User: The target is the Corynebacterium UPF0225 protein DR71_449, or possibly one domain of it.

Target sequence: MGRQLRENSAVTEAGLGTGNGARAGSGNAFFARARVTDSDLCPCGGGLYGQCCGPLHRGEREALTAAELMAARYSAYAAHEVDYIWRTWHPRYRPEVINVDDGVEWEGLTIINTVDGGEDDREGIVEFEAAFHDHDGVGTMHERSRFVRRARRWVYVDGEVTYS

Starting binder: GITITLRPVPSLAPSAAEARALRRRILRVLPRAPRALRRILRAILRALDEQEARGLPESAPGDGKTARVRAGNRLVEARVEDDQ

The two are predicted to dock like this:
């Protein structure tokens, strides 16, 4: 029974080596009530949550493209949908802990570019930028993220992240 | 301004020389960094401390701006730029 799982490094807690558009927060994967309801605007900017990323988070349908998966993962970080983040992460690349409760508020998503990642592709790259703030200030995260189709489903692999 | 880049790398081992150089750079940059970036810089410092406790090989110094940093089961290259 090990002493604790917090030996996952401080780097993971600060979001170093994070996936798809969000920083990892505290070590607590538990979350209370839903942060986003179907009648709210979806954090990704694609319309109402219930007609945008909500169905993907609930497993009612799958992302058709890498860009759609990336937007849904961004929304999952903002909505604290930890199960979605975890199950859409390539198993060989996912961190041991995903932390969404870190005091970061995501303020917008801009997709900059895509390479492949269409409905018939097996690999894709999505480059995006996300604005955020926390009680320490405002910042911008840029990521060039890799996606692959695995068992006919898009999953996130890893990405190069730049904070400024 | 200050930027922090984290890039996944395949399997190159961390280096004590790179770690010391990046630590010195982070300590110089930290007082001037925007507050939101300071938390990320301190997380890199903690990861460098954890690596050092495990013992690292010496190697030739790099550019003083980058180091391989182990984050749990992942290895990333951390780079800190200060472009005014």
């Amino acid at each position: 029974m090990g002493r604790q799982l917090r030996e996952n490094s401080a780097v993971t807690e600060a979001g170093l080596g994070t996936g798809n558009g969000a920083r990892a927060g505290s070590g607590n994967a538990f979350f209370a009530r839903a942060r986003v309801t179907d009648s709210d605007l979806c954090p990704c900017g694609g319309g109402l949550y219930g007609q945008c990323c909500g169905p993907l988070h609930r497993g009612e349908r799958e992302a058709l493209t890498a860009a759609e998966l990336m937007a849904a993962r961004y929304s999952a970080y903002a909505a604290h949908e930890v199960d979605y983040i975890w199950r859409t992460w390539h198993p060989r690349y996912r961190p041991e802990v995903i932390n969404v409760d870190d005091g970061v508020e995501w303020e917008g998503l801009t997709i900059i570019n895509t390479v492949d990642g269409g409905e018939d592709d097996r690999e894709g790259i999505v480059e995006f930028e996300a604005a955020f703030h926390d009680h320490d200030g405002v910042g911008t995260m840029h990521e060039r993220s890799r996606f692959v189709r695995r068992a006919r489903r898009w999953v996130y692999v890893d990405g190069e992240v730049t904070y400024s | 301004g200050i930027t922090i880049t984290l890039r996944p790398v395949p399997s190159l081992a961390p280096s004590a020389a790179e770690a010391r150089a990046l630590r010195r750079r982070i300590l110089r940059v930290l007082p001037r960094a925007p507050r939101a970036l300071r938390r990320i810089l301190r997380a890199i410092l903690r990861a460098l401390d954890e690596q050092e406790a495990r013992g690292l090989p010496e190697s030739a110094p790099g550019d003083g701006k980058t180091a391989r940093v182990r984050a749990g089961n992942r290895l990333v290259e951390a780079r800190v730029e200060d472009d005014q």

Expert: Every structure and outcome here is computed rather than measured, with each effect resting on a prediction model's score for the interface.

User: What does L6N/A43K/E50R do to the binder?

Expert: It is far inferior by the score, and no reliable pose emerges. In the starting design, first-strand L6 pairs its backbone with target V161 and rests against target L16, while second-helix A43 meets target A14. Polar replacements may suit these nonpolar contacts poorly, though no substitution is isolated.

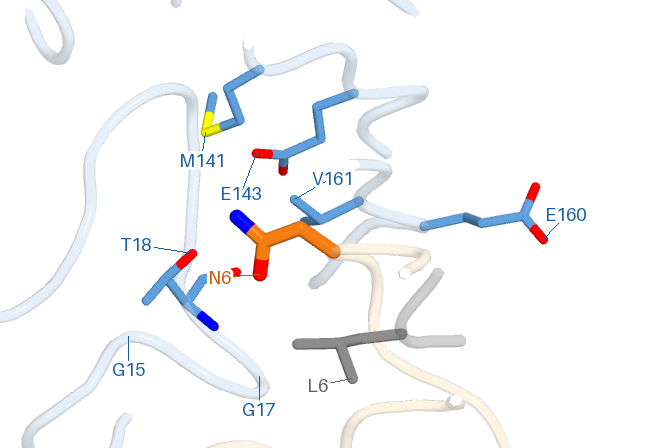
L6N on the parent's pose near target E160 and V161, with the old side chain gray, the new one orange and target residues blue. The close-ups each come from a single predicted structure, whose polar contacts are dashed; some don't hold up in repeat predictions, and the text doesn't count them.

User: And I4F/E50L?

Expert: Predicted affinity is much lower, again without a dependable pose. Binder I4 pairs its backbone with target Y163, whereas E50 has no stable contact. A bulky ring might disturb that pairing, but E50L could also contribute.

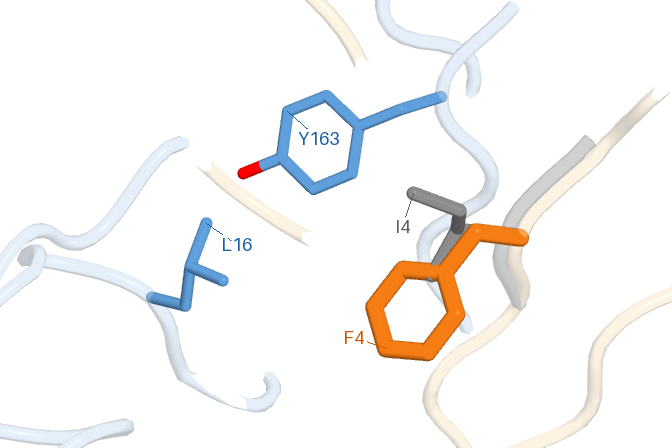
I4F beside target L16 and Y163.

User: What about T3S/N73R?

Expert: This is superior by the score and becomes the parent sequence. Binder position 3 only grazes the target's end either way. In a binder loop, N73 brushes target R94, but R73 forms a salt bridge with target E96. That charge pair is the likeliest reason for the gain.

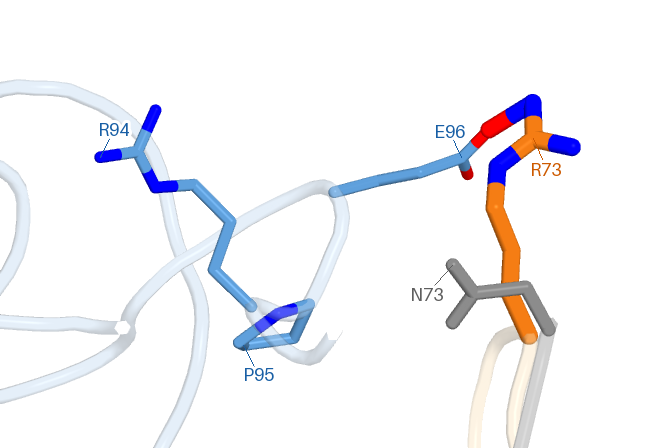
N73R with target R94, P95 and E96.

User: How does A43E/A47I/V76F fare?

Expert: Predicted affinity is higher, so it becomes the parent sequence. The pose shifts, and binder position 43 trades target A10 for G15 and L16. Position 47 loses target V11, and third-strand position 76 has no lasting contact before or after. These contacts leave the gain largely unexplained.

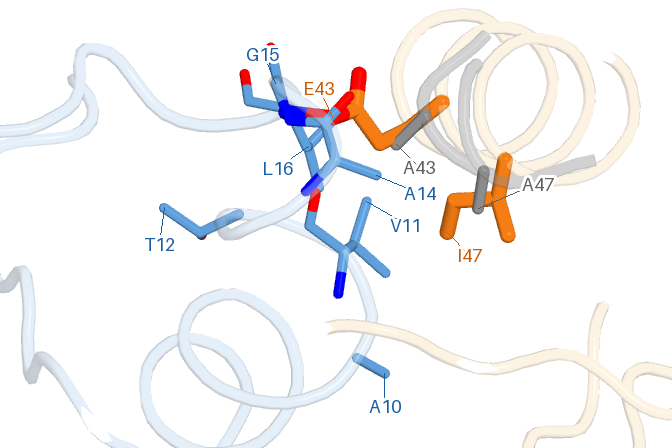
A43E and A47I near target A10, V11, G15 and L16.

User: What happens with R7K/A60E?

Expert: The score is essentially unchanged, and the parent sequence stays. Binder K7 lies against target E160 as arginine does, keeping a long, positive side chain beside an acid. Loop position 60 makes no regular contact, and binder R74 picks up target P95 without evident benefit.

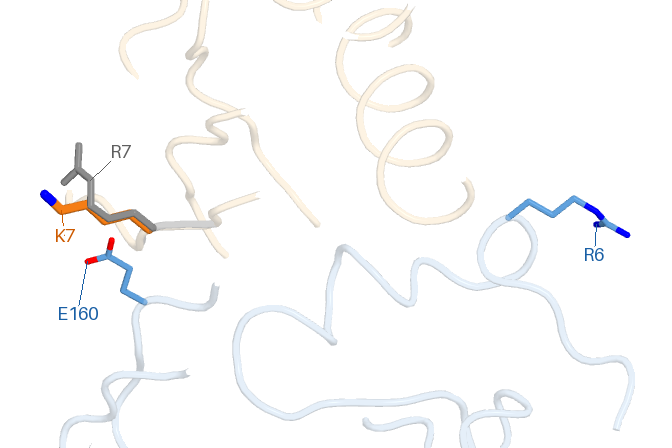
R7K with target R6 and E160.

User: And I2D/R39H/R74Y?

Expert: It is far inferior by the score, with no trustworthy pose. In the parent sequence, I2 and R39 touch the target only lightly, while R74 hydrogen-bonds to the backbone of target Y93. Removing two positive charges and adding a negative one may hurt near the target's acidic residues.

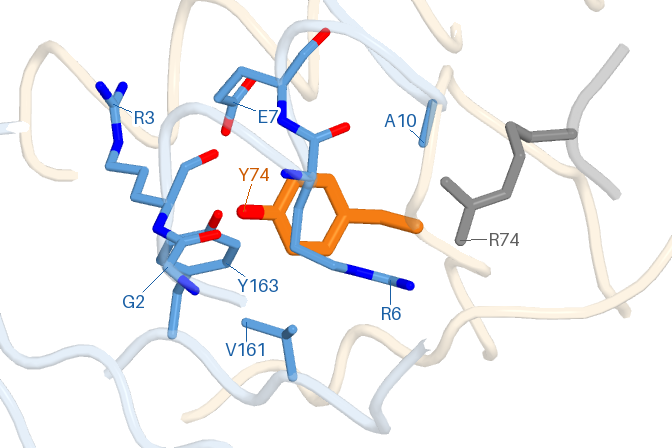
R74Y on the parent's pose, with target R3, R6, E7 and Y163.

User: What does A36Y/R74N give?

Expert: Predicted affinity is about level, so neither substitution is kept. In a shifted pose, binder position 36 leaves target G137 and V138 for V104, F132 and Y163, with a backbone hydrogen bond to D134. Binder N74 loses the bond to target Y93. The new aromatic packing may offset that loss, or neither may matter much.

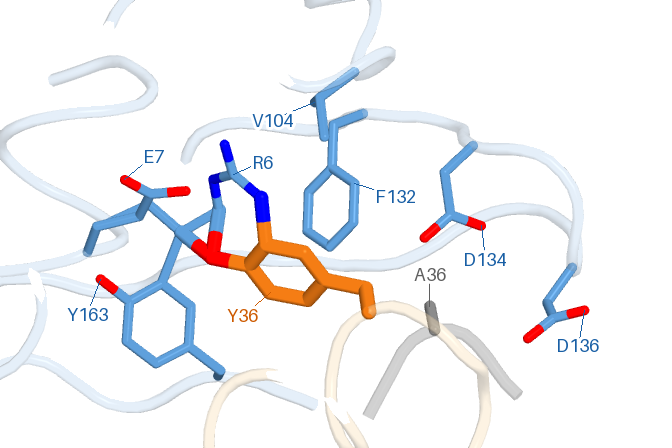
A36Y among target V104, F132, D134 and Y163.

User: How about R35Q/E43R/A71P?

Expert: The variant is inferior by the score. Binder Q35 still touches target D136 but, being neutral, loses the salt bridge. As the pose shifts, binder position 43 moves from target G15 and L16 to R6, placing like charges together. Both changes plausibly outweigh binder P71's new contacts with target L5 and N8.

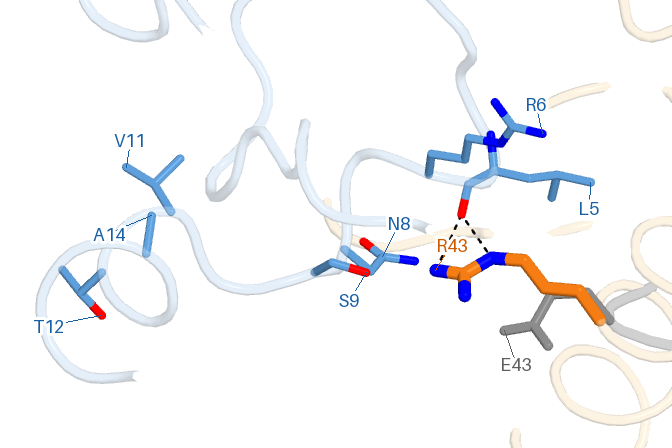
E43R near target L5, R6 and N8.

User: And E43A/E52L?

Expert: There is no real change by the score, and the parent sequence stands. Binder A43 returns to target A10 in a shifted pose, position 52 has no stable contact, and binder R39 gains a salt bridge with target D136. Glutamate at 43 therefore seems dispensable in this background.

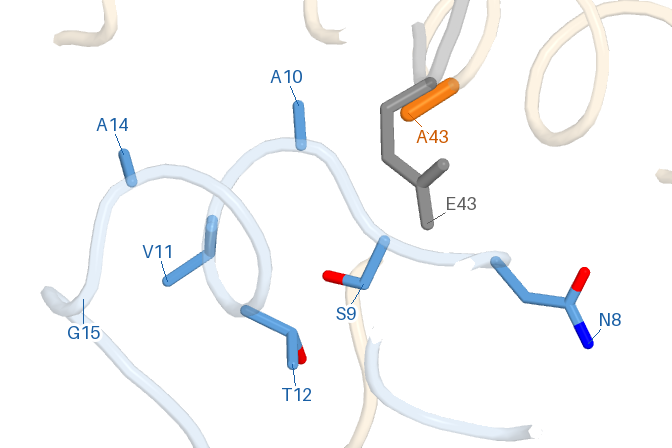
E43A with target A10, A14 and G15.

User: What comes of L6Y/A36G/R46E?

Expert: Predicted affinity is far lower. Binder Y6 keeps the backbone pairing with target V161 and adds contacts with target R3, L5 and Y163 in a shifted pose. Binder E46 even forms a salt bridge with target R6. However, binder G36 loses its packing on target G137 and V138, and glycine may weaken the helix. Extra contacts do not guarantee a better design.

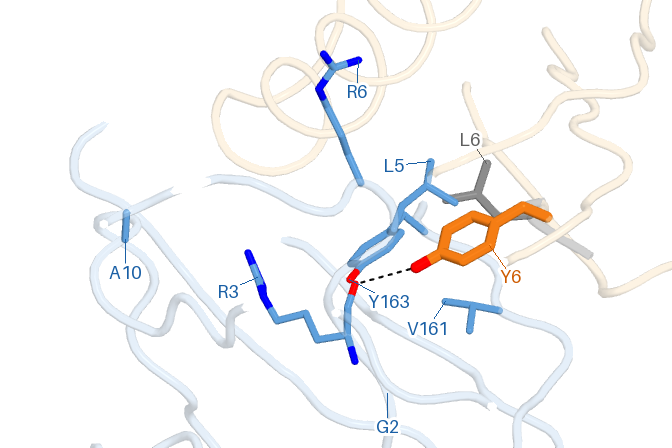
L6Y among target R3, L5, V161 and Y163.

User: What about R7Y/R74K?

Expert: This pair is inferior by the score. Binder Y7 still lies on target E160 but lacks the complementary charge, and binder T5's packing moves from target E160 to T162. Binder K74 retains the bond to target Y93 and adds one to T12. Since lysine is tolerated at position 7, the lost charge is a reasonable suspect.

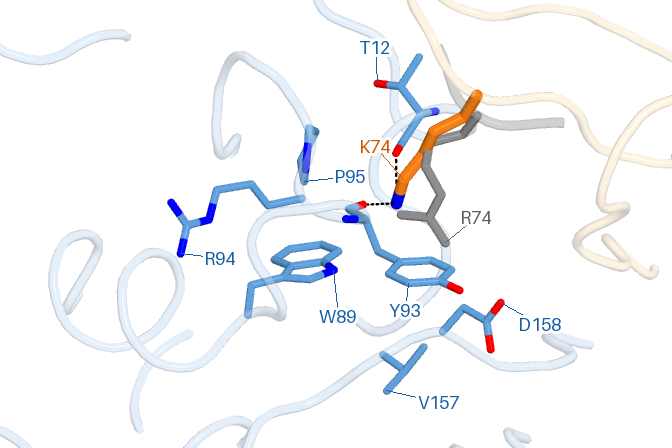
R74K near target T12, Y93 and P95.

User: And S3L/L6K?

Expert: Predicted affinity drops sharply, and no convincing pose remains. Binder S3 is peripheral, whereas L6 pairs with target V161. Each replacement of L6 so far accompanies a large loss, suggesting leucine fits best there, although none comes alone.

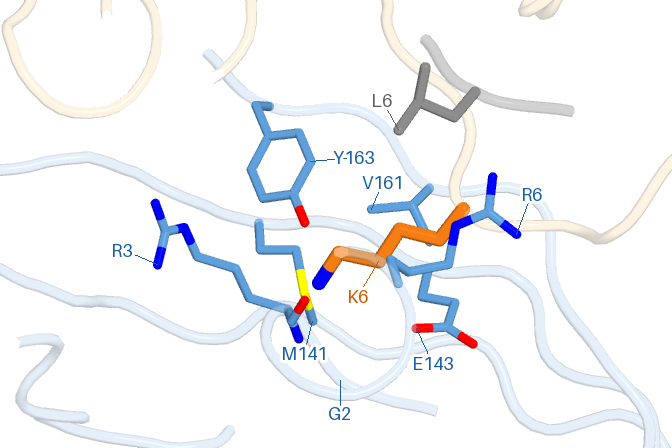
L6K on the parent's pose, near target R3, R6, V161 and Y163.

User: How does R39K/I40M/E43A compare?

Expert: By the score, it is inferior. Binder position 39 has only glancing contacts either way, M40 rests on target Y163 as isoleucine does, and A43 loses target G15 and L16. E43A is tolerated alongside E52L, which points tentatively toward the other substitutions, though their contacts reveal little.

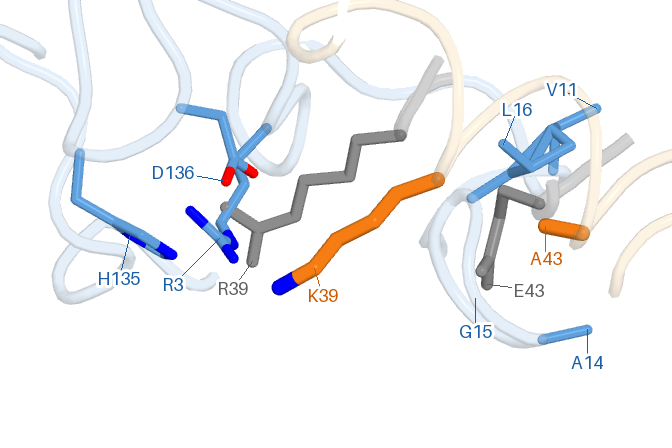
R39K and E43A with target A14, G15, L16, H135 and D136.

User: What does R46D/V69I do?

Expert: Predicted affinity is higher, making this the parent sequence. Second-strand I69 reaches target L5, where valine has no steady contact. Binder position 46 goes from grazing target A14 to grazing R6, now with opposite charge. The pose shifts so that binder A36 and I40 engage target R3, and binder E43 meets target R6. Together, the substitutions appear to accommodate the target's N-terminal segment better.

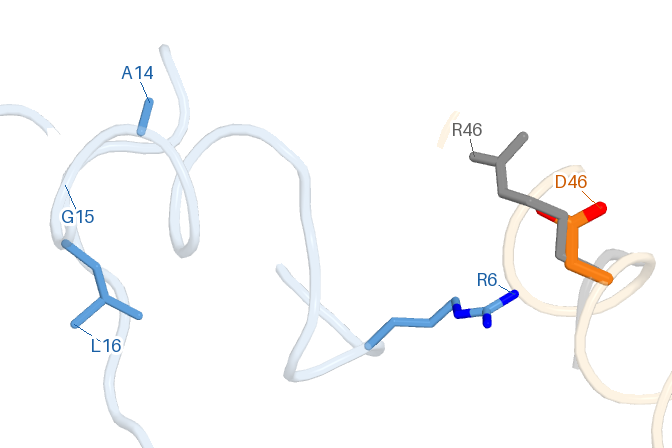
R46D with target R6, A14, G15 and L16.

User: And I47Y/R74V?

Expert: It is far inferior by the score. Binder I47 packs against target L5 and R6, while Y47 keeps R6 but exchanges L5 for S9 and V11. Binder V74 settles on target T12, and the shifted pose costs binder A36 its contacts with target R3 and V138. The larger ring may displace the N-terminal segment, though R74V could share responsibility.

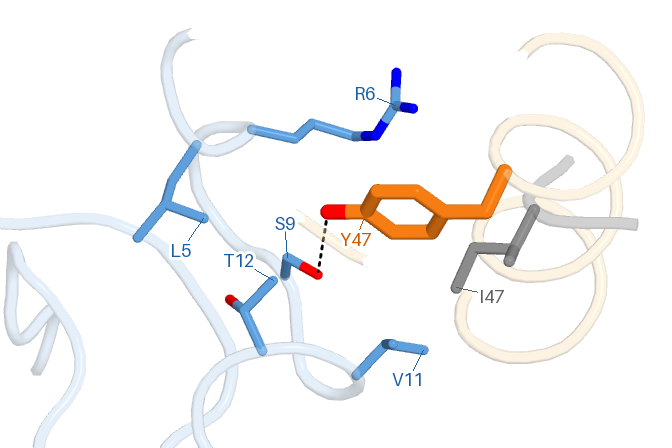
I47Y near target L5, R6, S9 and V11.

User: What about E43G/I69D?

Expert: Predicted affinity is much lower, and the pose is different. Binder E43 and I69 both cover target L5, and E43 also hydrogen-bonds to the backbone of target R6. Neither replacement holds a contact. Glycine offers no side chain and aspartate is a poor partner for leucine, which probably undoes this patch.

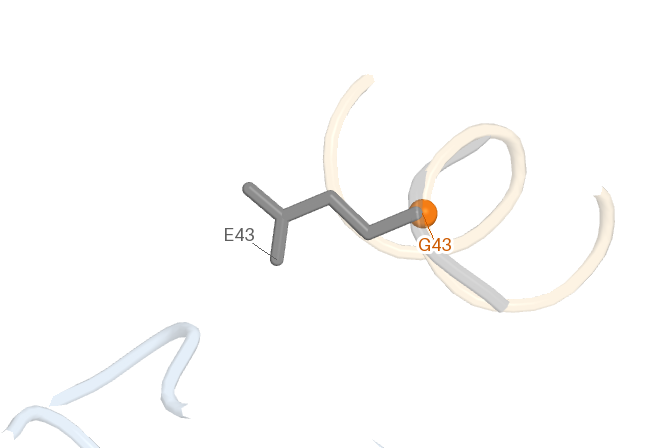
E43G with the parent binder laid onto the new pose, where no target residue is near enough to draw.

User: How does P8S/A36K fare?

Expert: The score marks it far inferior. Binder P8 spans target D158, G159 and E160, but serine keeps only D158. Binder K36 leaves target R3, G137 and V138 for T18, V104 and F132, and binder E43 loses target L5. Weaker packing at position 8 or a charge beside nonpolar residues could explain the loss.

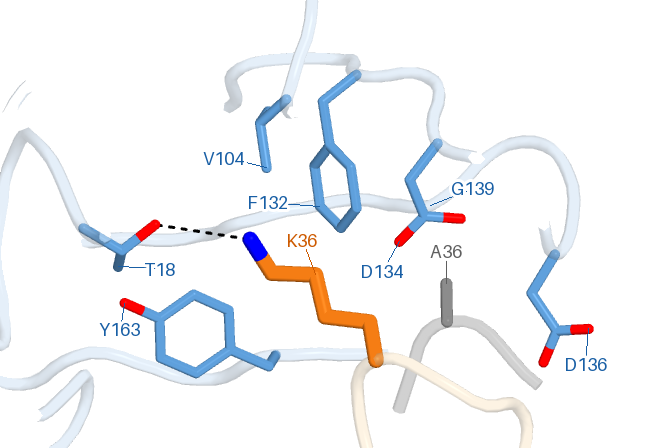
A36K near target T18, V104 and F132.

User: And V9I/D46R/A60P?

Expert: Predicted affinity is lower, so the parent sequence stays. Binder loop positions 9 and 60 make no stable contacts before or after. Binder R46 loses aspartate's light touch on target R6, and binder A36 and I40 lose target R3. This partly reverses the shift seen with R46D/V69I, suggesting arginine at 46 disfavors that arrangement.

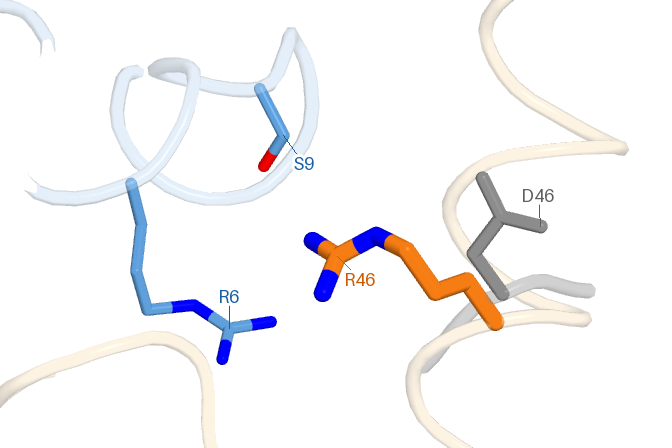
D46R with target R6 and S9.

User: Which design is best overall, and what does this target want?

Expert: The best carries T3S/A43E/R46D/A47I/V69I/N73R/V76F. It is far superior to the start by the score, with a confidently predicted interface.

Final binder: GISITLRPVPSLAPSAAEARALRRRILRVLPRAPRALRRILREILDILDEQEARGLPESAPGDGKTARIRAGRRLFEARVEDDQ

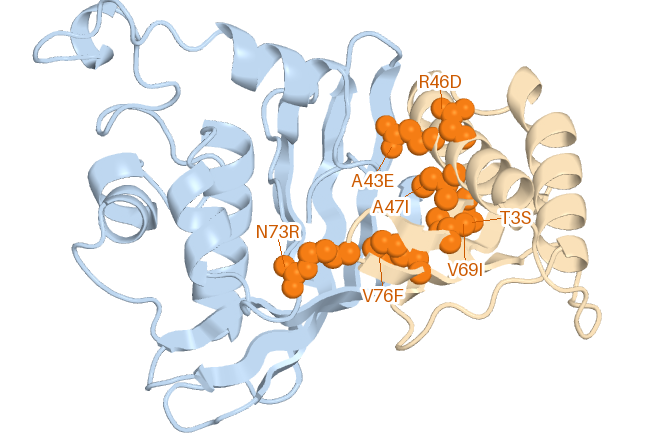
The final complex, with the target pale blue, the binder pale orange and side chains that differ from the start as orange spheres.

The predictions favor a binder strand paired with the target's C-terminal strand, through I4 to target Y163 and L6 to target V161. They favor aliphatic side chains at those binder positions, a positive one at 7 beside target E160, and proline at 8. Binder L37 and I40 add nonpolar packing on target Y163, while position 36 accepts alanine or, in an earlier background, tyrosine.

Target L5 is best served by a nonpolar patch of binder I47, I69, A71 and F76. Around it, the predictions favor complementary charges: binder E43, D46 and E50 near target R6, binder R35 at target D136, and binder R73 at target E96.

They disfavor polar or aromatic replacements for binder L6, glycine at helix positions 36 and 43, aspartate at 69, and positive residues facing target R6. Because every step combines substitutions, these preferences for individual positions remain inferences.